The target is a thioesterase domain-containing protein, and the sequence shown may be just one domain of it. Its binding site combines an exposed strand edge, a neighbouring helical face and some nearby loops. The binder is a 66-residue minibinder.

Target sequence: MTTLWISHTQPRRIRRSPPHHPSCIHASTLVYKAVCTMQVTIRPHHLAANGYLHAGTVVTLADTACGFGCLASLPEGAHNFTTIELKSNFLRTATSGRLRATATLVHGGRRTQVWDATVVDDDERTLALFRCTQMLLYPK

Starting binder: ELVVTFNGGEASSPRARLLEALMRLLEEGGSEDDLRELAAEFGFSPDQRKAAIDFAVRVYRLFDDQ

Co-folded model of the target and the binder:
């Protein structure tokens, strides 16, 4: 078991400190970020007919990374979510290797969350920018 | 191979640990009964456990196609 508060910066959600982060330790204003990363290896069925990565695969990876983030960051009483809006900008494509989506919480409200994600290839080149809004679901 | 990590691999919240564990179990060939047993150890409500399991299974199937 690795000691979280010693290395890197996975912060606890609440108090900060520890760091990994930045030197934003100025910081009574520091906000714990929820970050979820998903990685998948490109396979032939992920490619479109022209031999380049299908845009749907990229969007699905980013969307599911945001969904995992949302489930991990549900406020008290919420049990699930549904996505009500998403947008993607495709900047580059790929044909092989791995895709990595990194989702970061932008807004953590009681009724909605907003997540940003970027999708990169093995060379850290940005393939897509993504943002979505989830509506949080509460029991009756 | 599908890999999910939270906060750079230092998933400290119980929900994040559950989600990582569910995906790992699916990669190892775990059944839905195995997932339900695992989730029950984390003490979430039945609705929260179901949502986590359903999401993890759906994501696994979307990418693993096996």

All structures and binding outcomes here come from computer prediction, and none has been measured.

At the start, the binder's first strand pairs with target V35 to Q39, while its first and third helices lie against the helix bearing target F68. Each design is compared with the baseline, the best design so far. Edits are always in the binder, and target residues are marked as such.

What happens with D47→L, A51→S, F55→Y and D64→E, all in the third helix? D47 touches target H79, A51 meets target N80, and F55 lies against target T64, G67, F68, L71 and F81. D64 has no stable partner.

Result: Predicted binding is improved, and this design becomes the baseline. The binder repositions, with L47 also reaching target P139. S51 hydrogen-bonds to target H79 and N80, and Y55 to the backbone of target T64, while E64 stays free. Adding polar bonds while keeping the ring may help, though no edit is isolated.

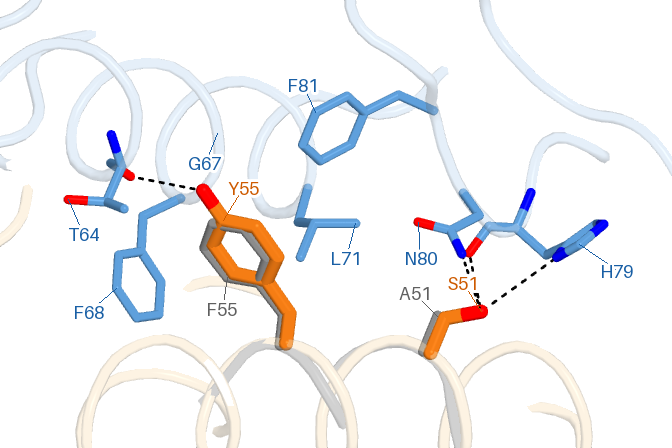
F55→Y and A51→S near target T64, F68, H79 and N80, with old side chains gray, new ones orange and target residues blue. The close-ups each come from a single predicted structure, whose polar contacts are dashed; the text follows the consensus of the predictions, so the two can differ.

How about A56→T, L62→F and Q66→N? A56 grazes target F68, L62 grazes target T60 and T64, and Q66 rests against target H45, bonding to it through the backbone.

Result: This is a better predicted binder and the new baseline. T56 now meets target F68 and F62 meets target T60, so the larger side chains plausibly fill gaps. N66 is only loosely engaged and S51 loses one bond to target H79, but the backbone of F63 gains hydrogen bonds to target H45 and H46.

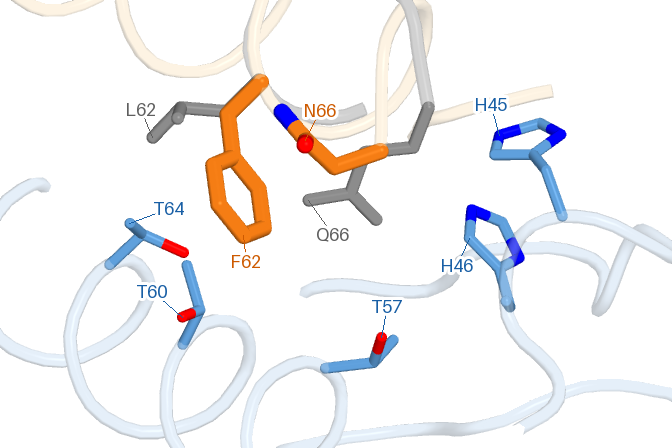
Q66→N and L62→F beside target H45, H46, T57, T60 and T64.

What follows from F6→Y, M23→F, S51→G and F62→E? F6 sits among target C36, F68 and A72, and M23 touches target F68. S51 bonds to target H79 and N80, and F62 leans on target T60.

Result: Computed binding goes down sharply. The binder moves, Y6 keeps only target A72, and the other edited residues hardly reach their partners. A hydroxyl may fit poorly in the greasy site around position 6, and glycine has no side chain to bond with, but the blame cannot be divided.

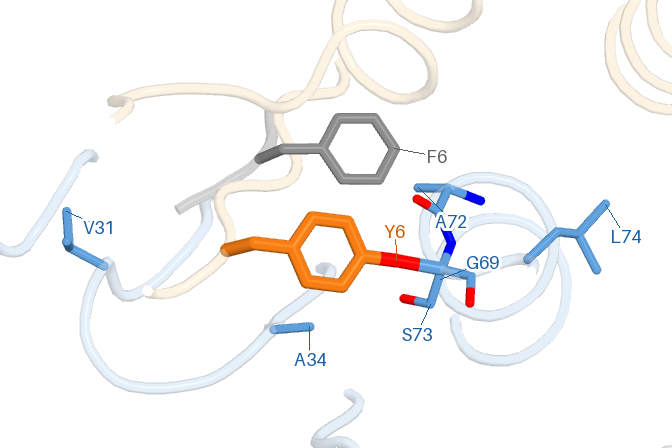
F6→Y near target A34, G69 and A72, with the old binder overlaid on the new pose.

Where do S13→K, Y55→N and F63→L lead? S13 brushes target A72, and Y55 spans the patch from target T64 to F81. F63 nestles against target V40, T60 and L61.

Result: The design is a much poorer predicted binder. K13 has no partner, N55 touches target L71 and bonds to target N80, and L63 moves to target L4 and M38. The binder's strand loses its V3 pairing with target Q39 and takes up target W5. Removing both rings probably unseats the third helix.

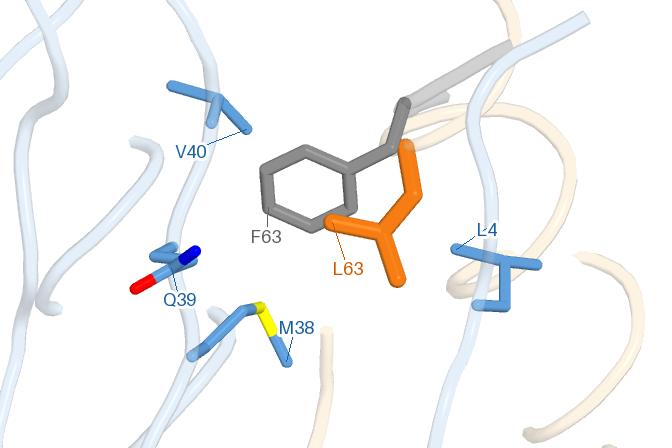
F63→L near target L4, M38 and V40, with the old binder superposed on the new pose.

What do F6→V, R15→L, L19→K and Q48→N do? F6 and L19 both contact target F68 and A72, R15 lies against target A72 and L74, and Q48 meets target H79.

Result: The set is predicted to be severely damaging. No reliable placement emerges, so new contacts cannot be read. Shrinking F6 while putting a charge at position 19 could disrupt their shared hydrophobic cluster.

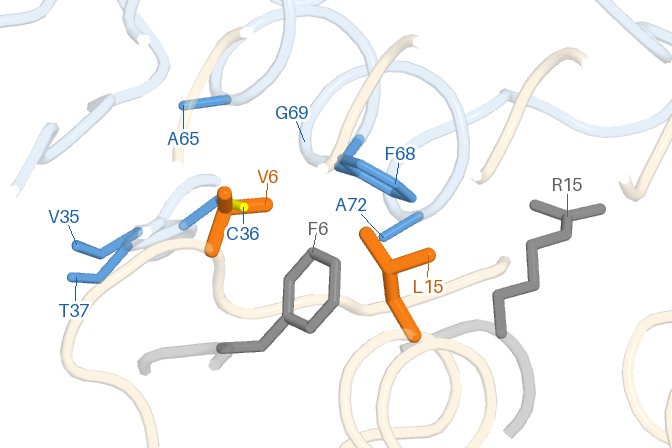
F6→V and R15→L near target C36, F68 and A72, with the variant placed on the earlier design's pose.

How does the binder take A16→N, F62→H and F63→A? A16 skims target A72, F62 touches target T60, and F63 covers target V40, T60 and L61.

Result: Predicted binding is greatly reduced. N16 and H62 roughly preserve the old contacts, but A63 holds nothing, and the displaced binder loses the contact between L2 and target V40. The missing ring at 63 is the likeliest cause.

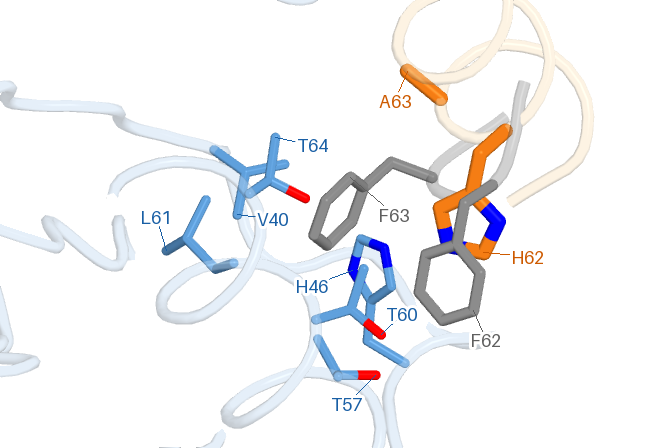
F63→A and F62→H beside target V40, T60, L61 and T64.

What comes of E1→Q, R15→L and E64→Q? E1 lightly touches target Q39 to T41, R15 meets target A72 and L74, and E64 brushes target H45.

Result: Computed binding falls steeply. L15 settles against target L71 and A72, and its helix gains contacts with target F68, while the strand loses its hold on target M38, Q39 and V40. Q1 drifts toward target L4, and Q64 changes little. A hydrophobic residue at 15 may favor a placement that pulls the strand away.

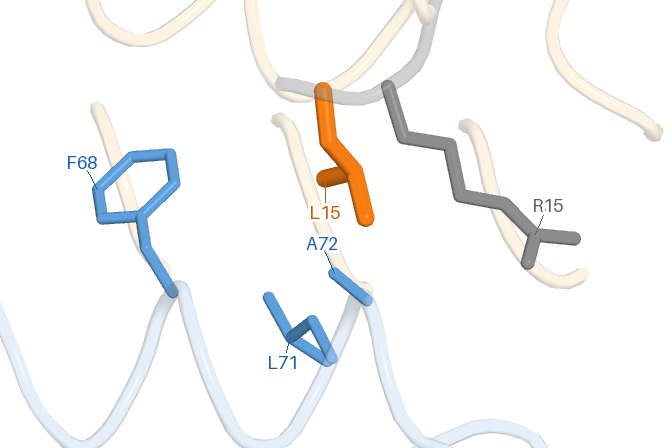
R15→L near target F68, L71 and A72, with the old binder overlaid on the new pose.

What about E1→Q, V4→L, S13→R and Q48→E? E1 and S13 are marginal contacts, V4 lies against target M38 and F68, and Q48 touches target H79.

Result: Predicted binding is essentially unchanged, and the baseline stays. L4 and E48 keep the same partners, Q1 remains marginal and R13 is free. A few hydrogen bonds disappear, including that from Y55 to target T64. Leucine seems to preserve the aliphatic fit at 4, and E1→Q now looks an unlikely sole cause of the previous drop.

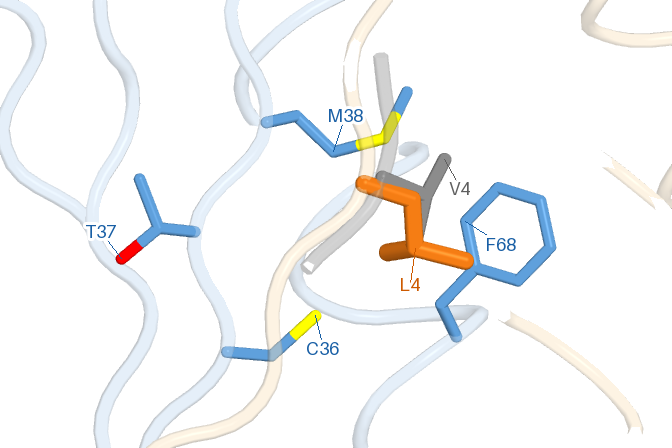
V4→L beside target C36, T37, M38 and F68.

How do T5→L, F63→Q and E64→Q fare? The backbone of T5 pairs with target T37, F63 occupies the patch at target V40, T60 and L61, and E64 grazes target H45.

Result: Predicted binding is far weaker. In a changed placement, L5 loses the pairing, Q63 turns to target T2, and Q64 makes no lasting contact. Leucine can form the same backbone bonds as threonine, so the lost pairing may reflect the binder's overall movement.

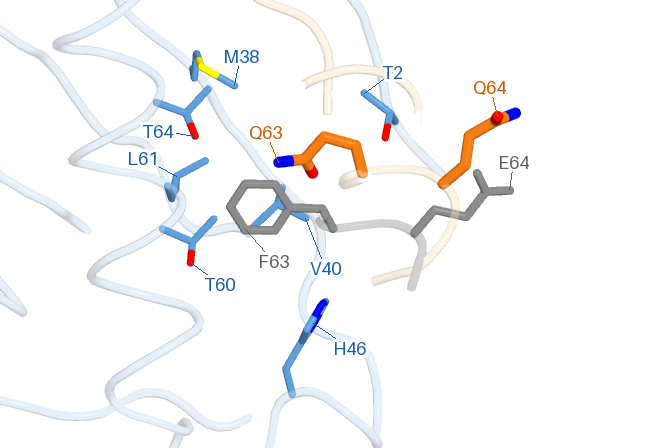
F63→Q and E64→Q near target T2, V40, T60 and L61.

What is the effect of L2→N, D65→N and N66→S? L2 rests against target M38 and V40, while D65 and N66 hover by target H45.

Result: This is a poorer predicted binder. N2 keeps target V40 but loses target M38. N65 stays peripheral, and the backbone of S66 bonds to target H45. A polar amide probably covers this hydrophobic spot less well than leucine.

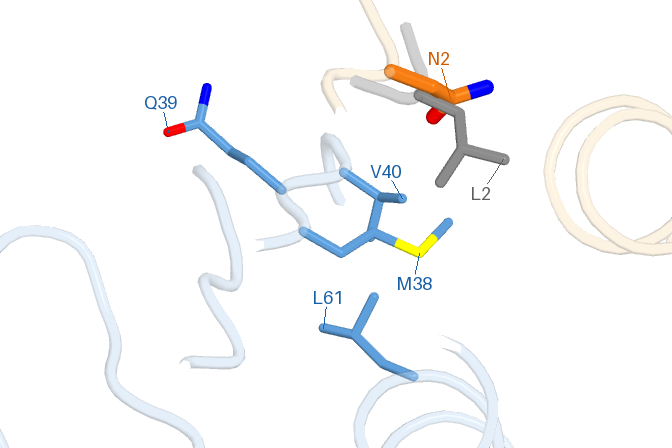
L2→N beside target M38, Q39, V40 and L61.

What do F6→W, A16→H and F63→D bring? F6 contacts target C36, F68 and A72, A16 skims target A72, and F63 lies over target V40, T60 and L61.

Result: Computed binding goes down. The binder shifts, and W6 adds target I6 and G69 to the old partners. H16 remains marginal, while D63 only grazes target V40 and R43. The broader ring at 6 may partly offset placing a charge by a hydrophobic patch, but its own effect is unknown.

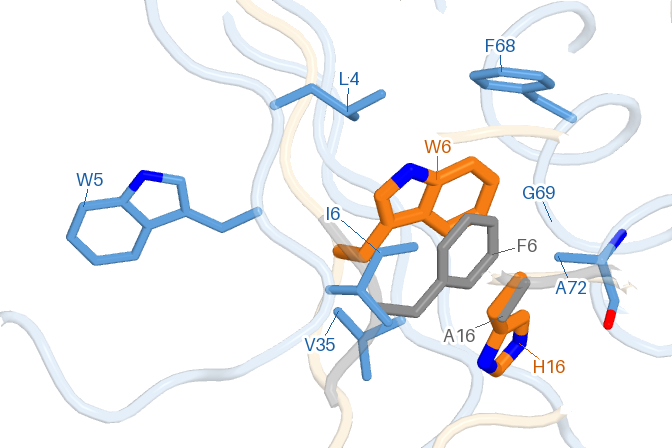
F6→W and A16→H near target I6, F68, G69 and A72, with the old binder superposed on the new pose.

How do S13→W, L19→M, V59→F and F63→S work out? S13 brushes target A72, L19 meets target F68, L71 and A72, and V59 meets target T64 and F68. F63 holds its patch around target L61.

Result: Predicted binding is strongly reduced. The binder moves, W13 stays marginal, M19 loses target A72, and S63 has no partner. F59 adds target M38, but a ring there apparently cannot make up for the losses.

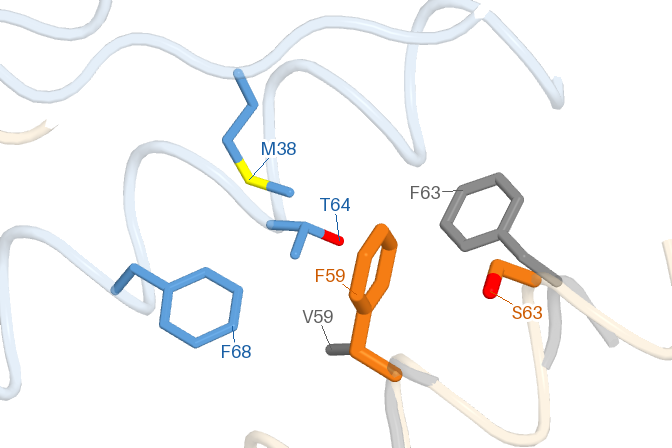
F63→S and V59→F near target M38, T64 and F68, with the old binder overlaid on the new pose.

What happens with E1→I, T5→F, L47→V and A52→G? E1 is a light contact, T5 pairs with target T37, L47 touches target H79 and P139, and A52 has no stable partner.

Result: These edits are predicted to be highly damaging, and the binder cannot be placed with confidence. Glycine can destabilize a helix and valine has less reach than leucine, but no contacts are available to identify the cause.

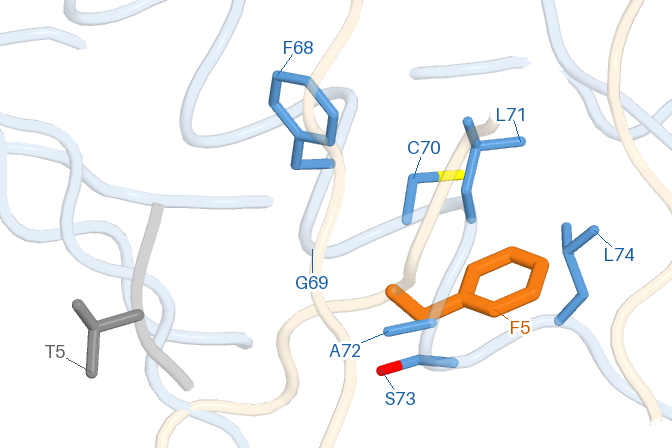
T5→F with target F68, L71 and A72, the variant placed on the earlier design's pose.

What about F6→M, L47→Q, F62→H and D65→E? F6 bridges target C36, F68 and A72, L47 touches target H79 and P139, F62 meets target T60, and D65 brushes target H45.

Result: Predicted binding is reduced. As the binder repositions, M6 retains only target C36 and Q47 only target H79. H62 still meets target T60, and E65 is free. Flexible methionine may link the target's strand and helix less well than a ring.

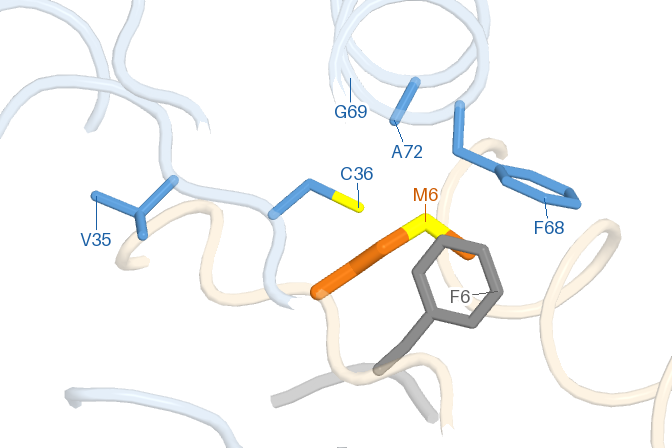
F6→M beside target C36, F68, G69 and A72.

Where do F6→L, A16→L, L47→F and F63→H take the design? F6 sits by target C36, F68 and A72, and F63 by target V40, T60 and L61. A16 grazes target A72, and L47 meets target H79 and P139.

Result: It is a far poorer predicted binder, sitting differently. L6 only skims target V35, L16 stays marginal, and F47 loses target P139. H63 touches target L61 and bonds to target T64, yet its smaller, polar ring seems an incomplete substitute.

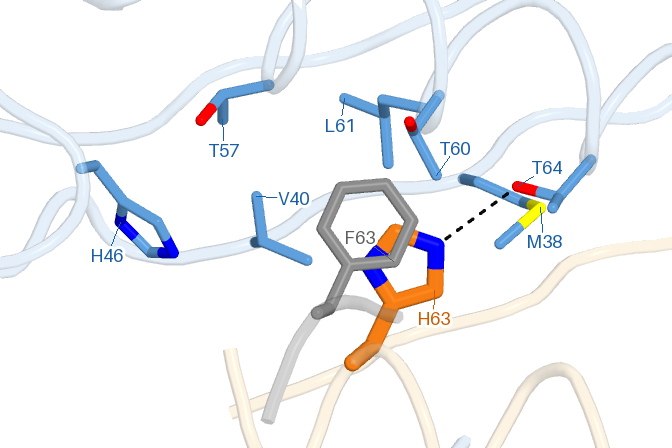
F63→H among target V40, T60, L61 and T64.

What follows from E1→W, V4→Y and F63→N? E1 lies loosely by target Q39 to T41, V4 contacts target M38 and F68, and F63 covers target V40, T60 and L61.

Result: Computed binding drops a long way. The binder is displaced, W1 adds little, Y4 loses target M38, and N63 holds nothing. Tyrosine may be too bulky where leucine fits, though losing F63 could be explanation enough.

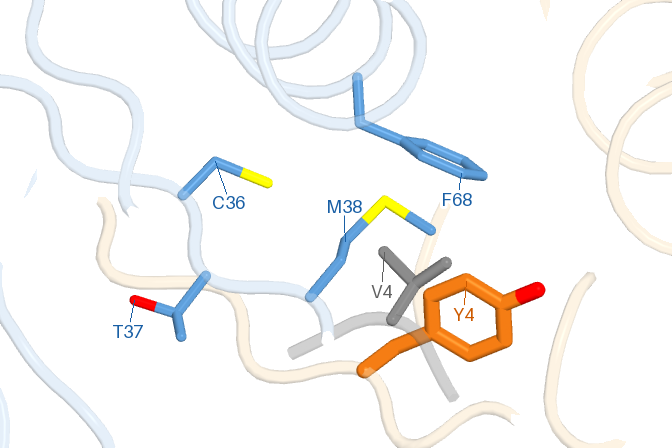
V4→Y beside target C36, T37, M38 and F68.

How do N7→V, Y55→T and E64→F fare? N7 hydrogen-bonds to the backbone of target V35, Y55 lies against target T64, G67, F68, L71 and F81, and E64 brushes target H45.

Result: Predicted binding is much reduced. V7 keeps the strand pairing and F64 makes only glancing contacts, while T55 retains just target F68 and L71. Like asparagine, threonine is probably too small to cover this broad patch.

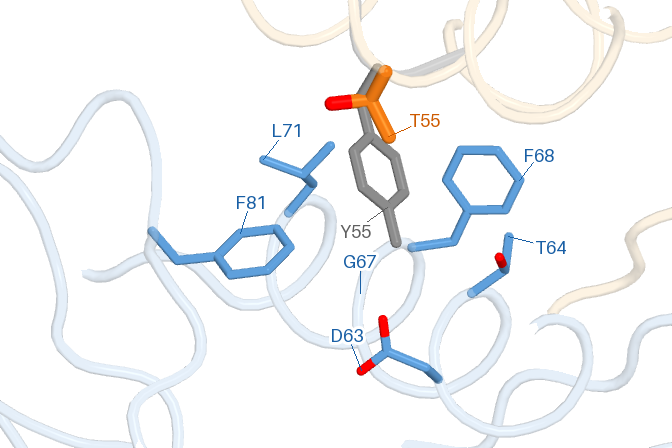
Y55→T among target T64, G67, F68, L71 and F81.

What do G9→S, R15→K and L25→I do? G9, in the loop after the strand, and L25, in the first helix, have no stable partners. R15 lies against target A72 and L74.

Result: The combination is predicted to be advantageous and becomes the baseline. S9 rests against target Y32 and K33 and bonds to the backbone of target K33 and A34. K15 keeps target A72, and I25 stays out of contact. E1 now pairs with target T41, although Y55 loses its bond to target T64. Longer strand pairing is a plausible reason for the gain, but G9→S is not tested alone.

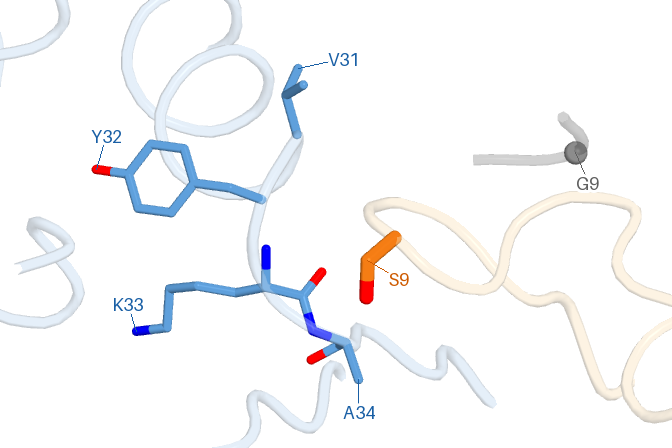
G9→S near target Y32, K33 and A34, with the old binder overlaid on the new pose.

That design is the best overall, a far better predicted binder than the start, with a confidently modelled interface. It carries G9→S, R15→K, L25→I, D47→L, A51→S, F55→Y, A56→T, L62→F, D64→E and Q66→N. In this complex, E64 also forms a salt bridge with target R43.

Final binder: ELVVTFNGSEASSPKARLLEALMRILEEGGSEDDLRELAAEFGFSPLQRKSAIDYTVRVYRFFEDN

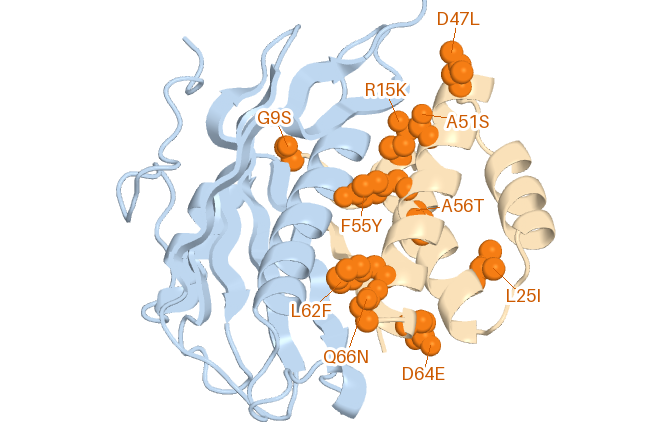
The whole final complex, with the target pale blue, the binder pale orange and side chains that differ from the start as orange spheres.

The predictions favor a binder whose backbone pairs along target K33 to T41, with serine at binder position 9 bonding at one end. Beside that strand, they favor aliphatic residues at 2 and 4 over target M38, and phenylalanine at 6 between target C36, F68 and A72. The first helix does best with leucine at 19 and a long, basic side chain at 15.

On the third helix, they favor a large aromatic at 55 across target G67, F68, L71 and F81, and phenylalanine at 63 against target V40, T60 and L61. Supporting contacts come from leucine at 47, serine at 51, threonine at 56, valine at 59 and phenylalanine at 62.

The changes to avoid are small or polar replacements at 55 and 63, loss of the ring at 6, and probably leucine at 15 or a polar residue at 2. Because edits always come in groups, the firmest guidance comes from repetition: every design that replaces F6, Y55 or F63 is a poorer predicted binder.